# Fitting a nanobody to phage tail assembly chaperone G

The starting design is a nanobody that lays its three binding loops across two helical stretches of its target, phage tail assembly chaperone G from Bacillaceae.

Target: MIKLTLRNPETGKNNTYTETFVSSRHLREVVEFGTKTEKGELNEVEQLDEMITIVASAFSSENVTYDSILDGLSSNKLNETLDGIMTQILGGSDEDDESGKQKAEHTKSH

Starting nanobody: DVQLVESGGGLVQPGGSLRLSCAASESIFKFLFMAWYRQGPGEQRELVAVISKGGPTSYADSVKGRFTISRDNAKNMVYLLMSNLRPEDTAVYYCNRIEGDPWGQGTQVTVSS

Predicted complex (target, then binder):
Amino acid sequence: MIKLTLRNPETGKNNTYTETFVSSRHLREVVEFGTKTEKGELNEVEQLDEMITIVASAFSSENVTYDSILDGLSSNKLNETLDGIMTQILGGSDEDDESGKQKAEHTKSH
Amino acid sequence: DVQLVESGGGLVQPGGSLRLSCAASESIFKFLFMAWYRQGPGEQRELVAVISKGGPTSYADSVKGRFTISRDNAKNMVYLLMSNLRPEDTAVYYCNRIEGDPWGQGTQVTVSS
């Protein structure tokens, strides 16, 4: 399960979005992002843009978008919030199947 | 290749605590995500906890509220503080980066009366 709280700039109120199912595609995207960062393949702007894109795509709500993330998070919370959601995607759902199966398959394929 | 040496395992009674350590052969500062995994007898290796370089953490539901992952990027160390241990926590514990290879030998944790 992943959660994101965004401030609506027009109303000043917070909205919380939750996804109880995060697909293996989004897990793969987070893993690939970590690999690019580890290899030094992304500059700071590219890292931020990929983080926002991954997080936005992980929520089904049409109200979670690149722009709503940028507008709804304070500048000092943006990176921390995105990092936290990606970390939650890696930790998996309430069941261990996604995280455990992914790691076991990766180990076997090396 | 990063070499990883896990330590701190042992035999402990149910309800007990252990602190596992992981020493890496090179700086872990470049690794965005570090994790602890465990593998019980005849089981597949499973993810237990993840920590981002920035501090955020995530835990498998089976250990949430009982285990705490931490990292010390300056010392190239990753830790797992385990409390309120249960027999089902019995496993060999490994640390690694996400999508990592190679693996260390792990450290055995046995929870038994």
């Amino acid at each position: 399960m992943i959660k994101l709280t965004l401030r609506n700039p027009e109303t000043g109120k917070n909205n919380t979005y939750t996804e109880t199912f995060v697909s293996s595609r989004h897990l793969r995207e987070v893993v690939e992002f970590g690999t690019k960062t580890e290899k030094g393949e992304l500059n700071e702007v590219e890292q931020l843009d990929e983080m926002i894109t991954i997080v936005a795509s992980a929520f089904s709500s049409e109200n979670v978008t690149y722009d709503s993330i940028l507008d709804g998070l304070s500048s000092n919370k943006l990176n921390e919030t995105l990092d936290g959601i990606m970390t939650q995607i890696l930790g998996g759902s309430d069941e261990d199947d996604e995280s455990g199966k992914q790691k076991a398959e990766h180990t076997k394929s090396h | 290749d990063v070499q990883l040496v896990e330590s701190g395992g042992g035999l402990v009674q149910p309800g007990g605590s252990l602190r596992l350590s992981c020493a890496a052969s090179e700086s872990i500062f470049k690794f965005l995500f570090m994790a602890w995994y465990r593998q019980g007898p005849g089981e597949q290796r499973e993810l237990v906890a993840v920590i981002s370089k920035g501090g955020p953490t995530s835990y498998a539901d089976s250990v949430k509220g009982r285990f705490t992952i931490s990292r010390d990027n300056a010392k190239n160390m990753v830790y797992l503080l385990m409390s309120n241990l249960r027999p089902e926590d019995t496993a060999v514990y490994y640390c690694n980066r996400i999508e990592g290879d190679p693996w260390g030998q792990g450290t055995q944790v046995t929870v038994s009366s």

Numbering runs sequentially along each chain, without an antibody scheme. In CDR1, the binder's Phe33 rests on a largely hydrophobic target patch formed by Val30, Met86, Thr87 and Leu90. CDR2 follows the target helix around Asp83 and Thr87, while CDR3 covers target Val31 and Leu90.

Nothing here has been assayed: every structure and every effect on binding is a model's prediction. Each step makes replacements in the template, the best design so far.

## The loops over the two helices

Problem 1: Binder Phe31 touches target Glu38, binder Ile98 touches target Val31 and Leu90, and binder Glu99 shares that valine. What does F31K+I98R+E99M do to the strength of the complex?

Solution: It is predicted to weaken it greatly, leaving no reliable pose. Putting charges in place of two hydrophobic contacts may be responsible.

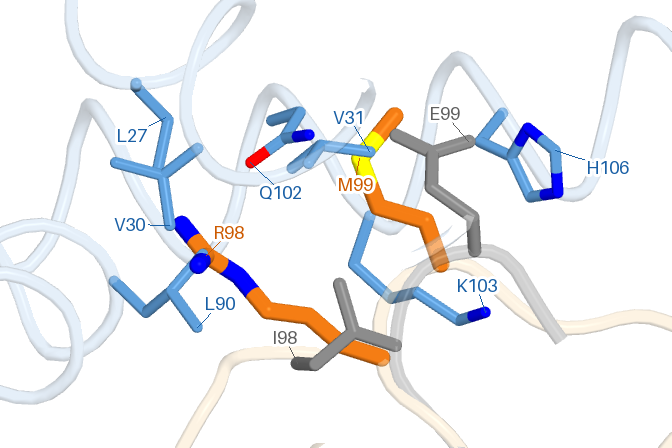
I98R+E99M laid onto the template's pose, with old side chains gray, new ones orange, and target residues, including Val31 and Leu90, blue. These views use one predicted model apiece and draw its polar contacts as dashes; the discussion ignores those that don't recur across predictions.

Problem 2: Binder Leu32 touches target Phe33, the binder's own Phe33 covers the hydrophobic patch, and its Pro56 meets target Asp83, Gly84 and Thr87. Does binding get worse or better with L32Y+F33Y+P56N?

Solution: Better, by prediction, and this becomes the template. The binder shifts, placing Tyr33 on target Val30, Gly34 and Leu90. Its Tyr32 and Asn56 hydrogen-bond to target Asp83, and its Thr57 backbone to target Gln88. Donors around an acidic side chain plausibly help, though no single replacement can take the credit.

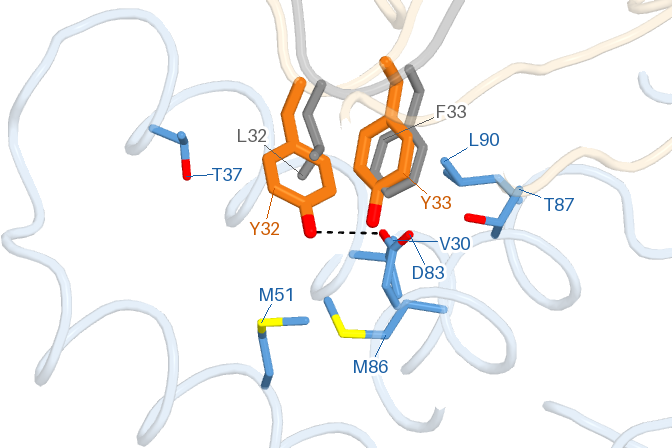
L32Y+F33Y near target Val30, Thr37, Asp83 and Leu90.

Problem 3: Binder Lys30 grazes target Thr37 and Glu38, while binder Tyr32 and Asn56 bond to target Asp83. Does K30R+Y32Q+N56P cost us anything in binding?

Solution: Yes, predicted binding falls. Binder Arg30 and Gln32 only brush the target, and Pro56 keeps contact but cannot donate a hydrogen bond. The lost bonds to target Asp83 are a likely cause.

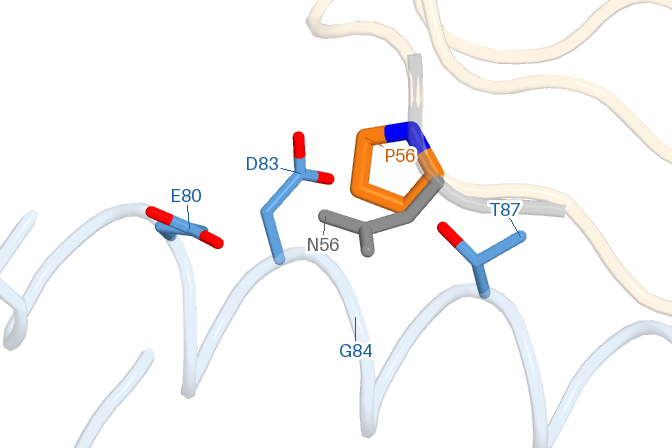
N56P beside target Asp83, Gly84 and Thr87.

Problem 4: Binder Tyr33 lies against target Val30, Gly34 and Leu90. What does Y33S do to the complex?

Solution: It weakens it sharply in the model, and no dependable pose emerges. Serine keeps a hydroxyl but cannot cover the patch, which suggests that the ring matters.

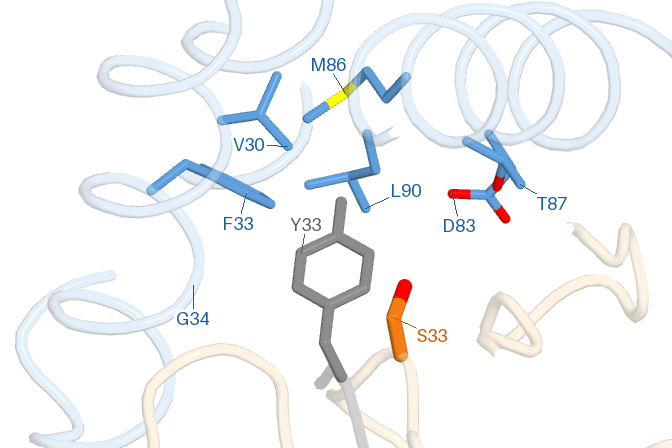
Y33S facing target Val30, Gly34 and Leu90.

## Around the target's Asp83 and Thr87

Problem 5: Binder Tyr33 covers the patch, Ser52 hydrogen-bonds to target Asp83, and binder Asp101 forms a salt bridge with target Lys108. Is binding worse or better with Y33H+S52K+D101H?

Solution: Much worse, the model says, with no clear placement. Hydrophobic cover, a hydrogen bond and a charge pair are all at risk, so the blame cannot be divided.

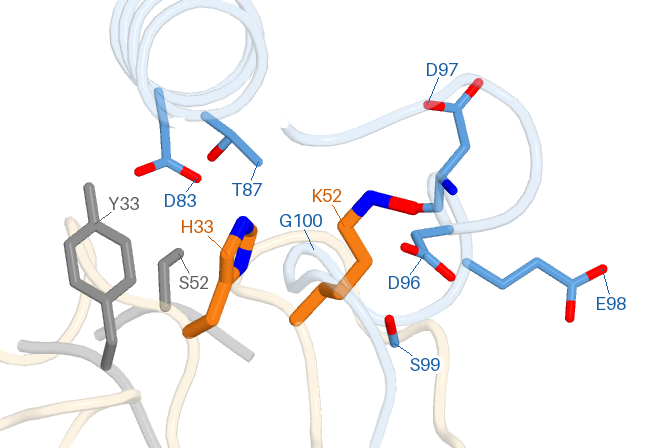
Y33H+S52K with target Asp83, Thr87 and Asp96.

Problem 6: Binder Gly54 only skims target Asp83. Does G54R cost any binding?

Solution: Yes, a great deal is predicted to go. Arg54 reaches target Asn79 and Asp83, but the binder moves and its Arg97 no longer rests on target Glu38. The loop may need glycine's small size or flexibility.

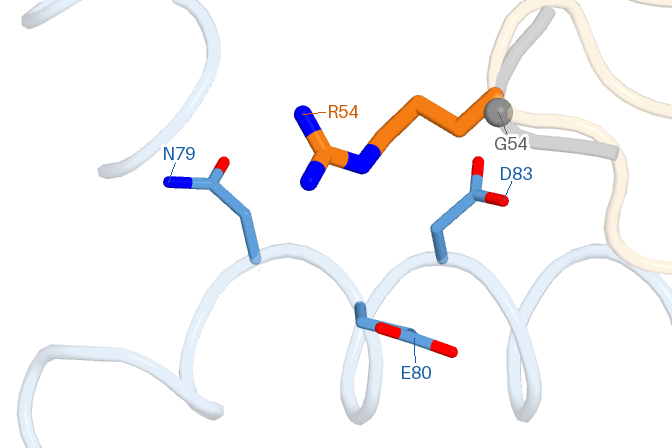
G54R near target Asn79, Glu80 and Asp83.

Problem 7: Binder Tyr32 and Asn56 bond to target Asp83, and binder Ser58 contacts target Thr87, Gln88 and Gly91. How does Y32L+N56S+S58N affect the strength of the complex?

Solution: Predicted strength drops steeply, and the pose becomes uncertain. Leucine cannot supply tyrosine's hydrogen bond, which may be part of the reason.

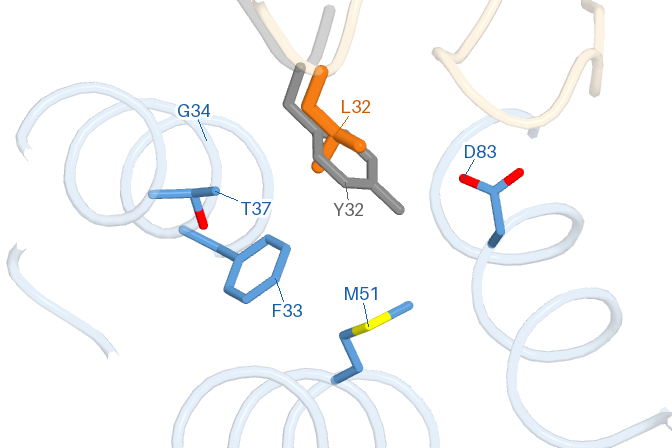
Y32L near target Phe33, Thr37 and Asp83.

Problem 8: Binder Gly54, Ser58 and Glu99 sit by target Asp83, Gln88 and Val31, respectively. Does G54D+S58N+E99M make binding worse or better?

Solution: Far worse, as computed, without a trustworthy pose. Repulsion between the new aspartate and target Asp83 is one possibility.

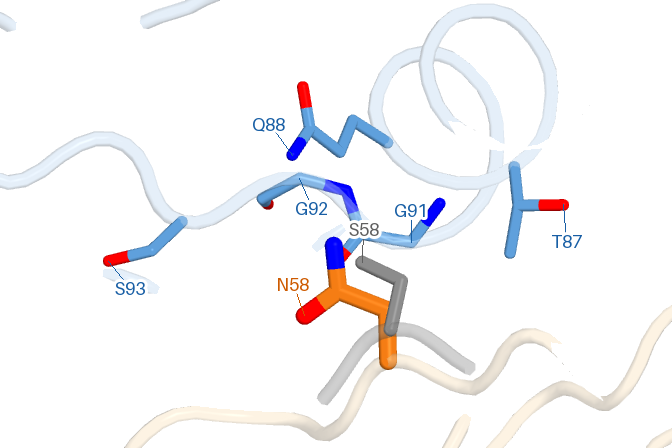
S58N beside target Thr87, Gln88 and Gly91.

Problem 9: Binder Tyr33 occupies the patch, while its Asn56 and Thr57 bond to target Asp83 and Gln88. Does Y33W+N56R+T57S cost us binding?

Solution: Yes, the predicted loss is large. Binder Trp33 spreads across the patch, and Arg56 forms a salt bridge with target Glu80. However, the pose shifts, the bond to target Gln88 disappears, and binder Tyr32 leaves target Phe33 and Thr37. The added bulk may displace more useful contacts than it creates.

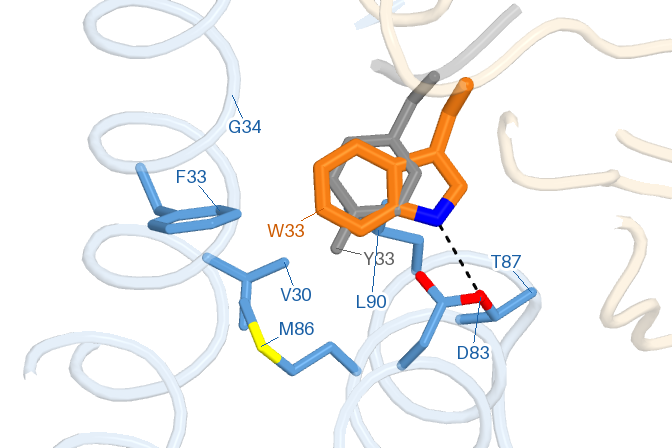
Y33W against target Val30, Met86, Thr87 and Leu90.

## The hydrophobic patch and its rim

Problem 10: Binder Phe31 touches target Glu38, binder Tyr32 meets target Phe33, Thr37 and Asp83, and binder Tyr33 covers the patch. What does F31Y+Y32H+Y33N do to the complex?

Solution: It is expected to weaken it severely, and no convincing pose remains. This aromatic run probably becomes too polar for the surface beneath it.

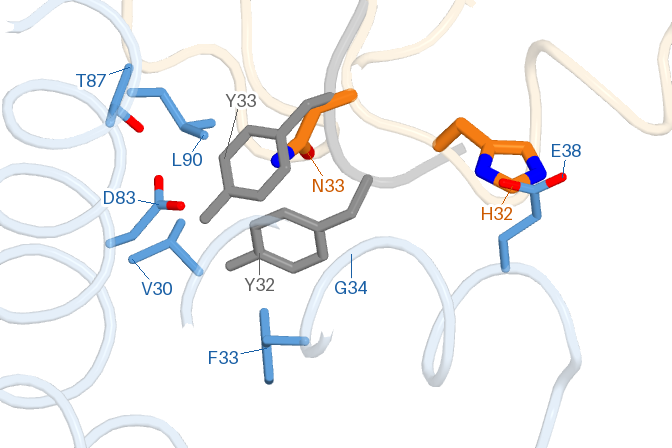
Y32H+Y33N laid onto the template's pose, near target Val30, Phe33 and Asp83.

Problem 11: Binder Tyr33 rests on the patch, while its Thr57 backbone and Ser58 both engage target Gln88. Is binding worse or better with Y33F+T57P+S58N?

Solution: Much worse, by prediction. Binder Phe33 still reaches the patch and Asn58 keeps serine's contacts, but the pose shifts and the backbone bond is gone. Proline, rigid and lacking an amide hydrogen, may contribute.

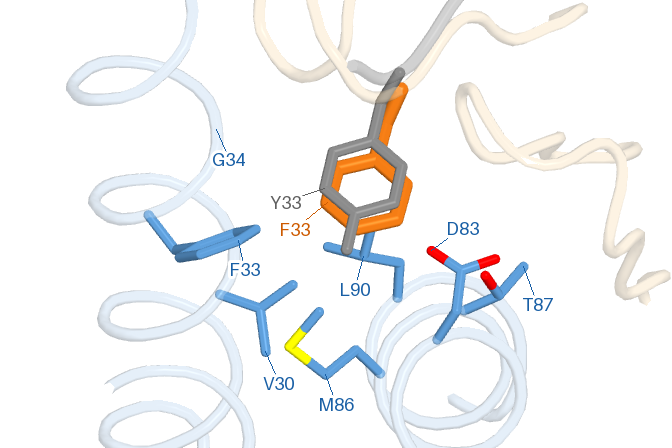
Y33F facing target Val30, Met86 and Leu90.

Problem 12: Binder Tyr32 and Thr57 bond to target Asp83 and Gln88, with binder Tyr33 on the patch. Does Y32L+Y33F+T57P cost anything?

Solution: Yes, modelled binding falls heavily, with no settled pose. The starting design accommodates this leucine and phenylalanine, so suspicion falls on the proline or the combination.

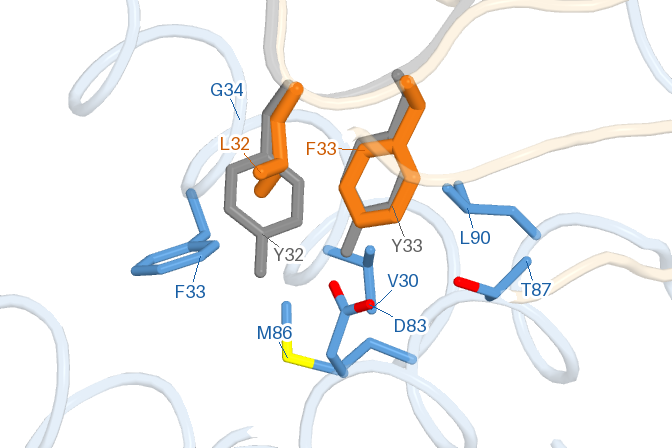
Y32L+Y33F near target Phe33, Asp83 and Leu90.

Problem 13: Binder Glu99 leans on target Val31. What does E99L do to the strength of the complex?

Solution: It weakens it greatly in the prediction. Leu99 touches target Val31 and Ala104, but binder Ile98 loses its hold on that valine. A greasier residue may simply disturb its neighbor's fit.

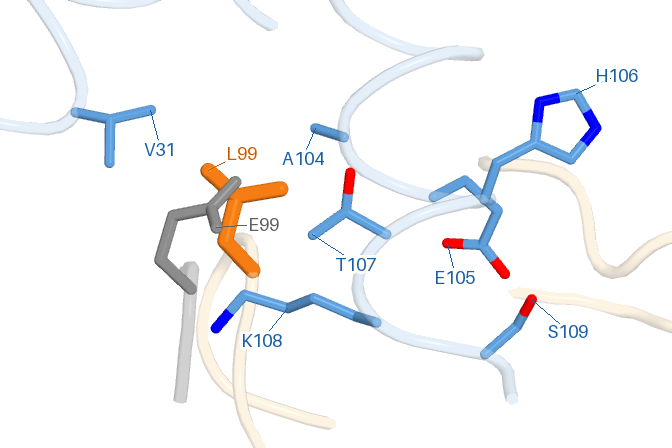
E99L with target Val31, Ala104 and Lys108.

## On and behind the faces of CDR1 and CDR2

Problem 14: Binder Phe29 has no lasting contact with the target. Does binding get worse or better with F29A?

Solution: Better, the model predicts, and F29A joins the template. Ala29 makes no steady contact either, so the contacts do not explain the gain.

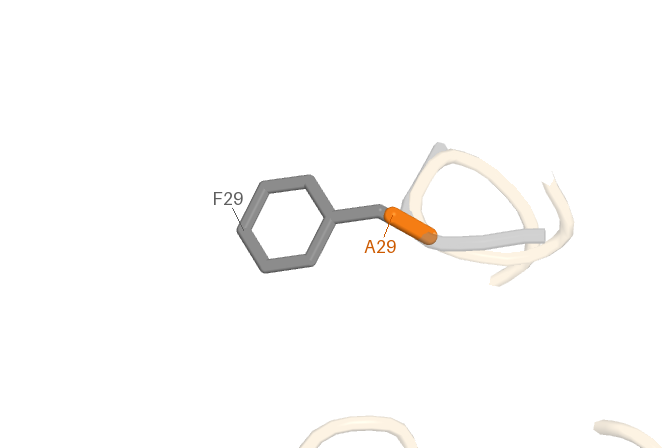
F29A, with no target residue close enough to draw.

Problem 15: Binder Ser52 bonds to target Asp83, binder Ser58 touches target Thr87 and Gln88, and binder Tyr59 grazes target Gly91. Does S52G+S58Y+Y59L cost us binding?

Solution: Yes, a lot, as modelled. Binder Tyr58 bonds to the backbone of target Gly91, but binder Gly52 cannot keep serine's bond and Leu59 makes no lasting contact. A looser grip on target Asp83 may outweigh the gain.

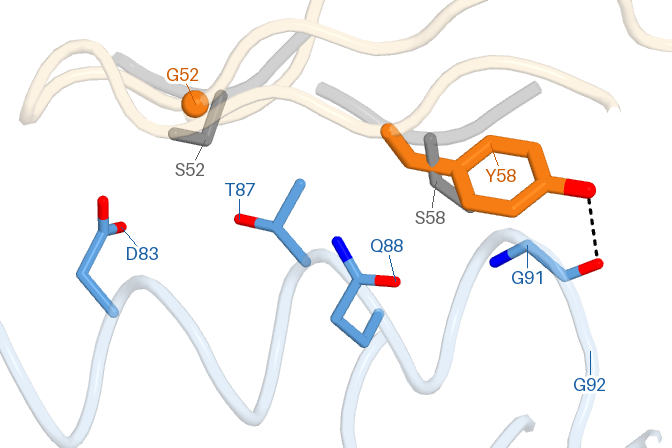
S52G+S58Y along target Asp83, Thr87 and Gly91.

Problem 16: Binder Lys53 makes no persistent target contact. What does K53L do to the complex?

Solution: Nothing notable is predicted, and the template stays. Leu53 is equally uninvolved, which probably explains the tolerance.

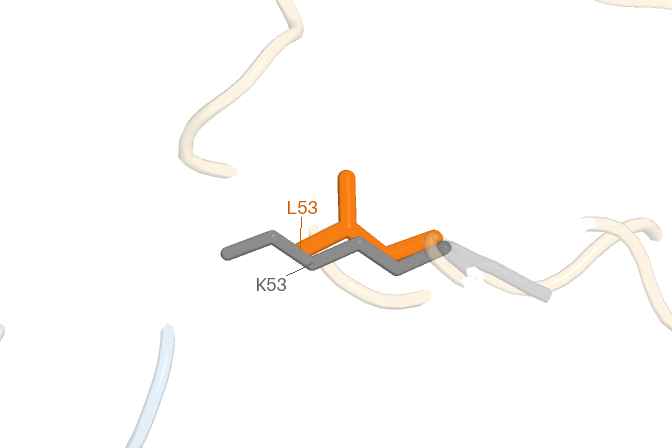
K53L, with no target residue within drawing range.

Problem 17: Binder Lys53 is unengaged, Asn56 bonds to target Asp83, and binder Ser58 meets target Thr87 and Gln88. Is binding worse or better with K53L+N56Q+S58A?

Solution: Better, by prediction, and all three enter the template. Gln56 lies on target Asp83, Gly84 and Thr87 without the hydrogen bond. Binder Ala58 adds contact with target Gly91, and binder Tyr33 with target Thr87. A snugger fit may be the reason. Since K53L alone changes little, the other two replacements or the combination probably matter.

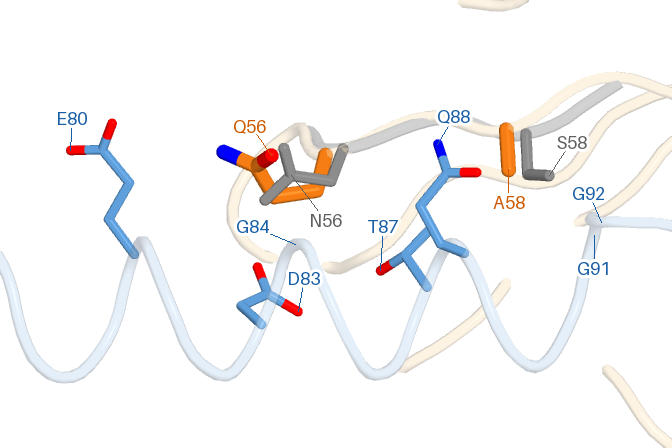
N56Q+S58A along target Asp83, Thr87, Gln88 and Gly91.

Problem 18: Binder Ser52 hydrogen-bonds to target Asp83. Does S52H cost anything?

Solution: Yes, predicted binding drops sharply. His52 keeps the bond, but the pose shifts. Binder Tyr33 leaves target Thr87, and binder Gln56 trades close packing for bonds to the target backbone. The ring seems too bulky here.

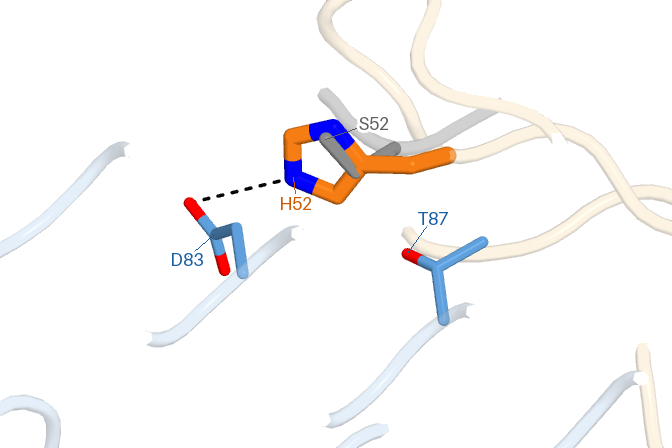
S52H beside target Asp83 and Thr87.

Problem 19: Binder Lys30 skims target Thr37 and Glu38, while binder Tyr32 bonds to target Asp83 and binder Gln56 rests against it. What does K30R+Y32L+Q56S do to the complex?

Solution: It is predicted to weaken it. Binder Leu32 still touches target Phe33 and Thr37 but loses Asp83, and binder Tyr33 slips off target Thr87. A new bond from binder Ser56 to that aspartate apparently does not compensate.

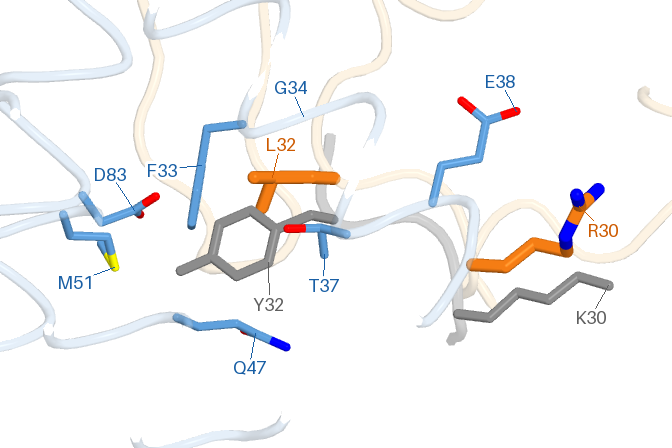
K30R+Y32L near target Phe33, Thr37, Glu38 and Asp83.

## The whole interface

The best design comes from step 17. It carries F29A+L32Y+F33Y+K53L+P56Q+S58A and is predicted to bind far better than the starting nanobody.

Final nanobody: DVQLVESGGGLVQPGGSLRLSCAASESIAKFYYMAWYRQGPGEQRELVAVISLGGQTAYADSVKGRFTISRDNAKNMVYLLMSNLRPEDTAVYYCNRIEGDPWGQGTQVTVSS

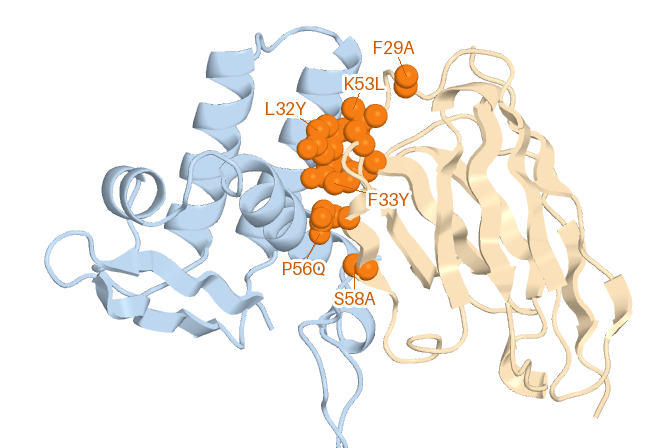
The final complex, with the target pale blue, the binder pale orange, and side chains that differ from the start as orange spheres.

The predictions favor an aromatic CDR1, with Tyr33 covering target Val30, Gly34 and Leu90, and binder Tyr32 reaching from target Phe33 to Asp83. In CDR2 they favor a small hydrogen-bond donor at 52, glycine at 54, and a backbone at 57 free to bond to target Gln88. Binder Gln56 and Ala58 do well together along that helix. Binder Ile98 and Glu99 cover target Val31, while binder Phe31 and Arg97 meet target Glu38, the arginine through a salt bridge. Away from the contacts, alanine is preferred to phenylalanine at binder position 29.

On the binder, the predictions argue against a small polar residue at 33, bulk at 52 or 54, leucine at 99, and probably proline at 57. They give little reward for a new contact that pushes the existing ones out of place.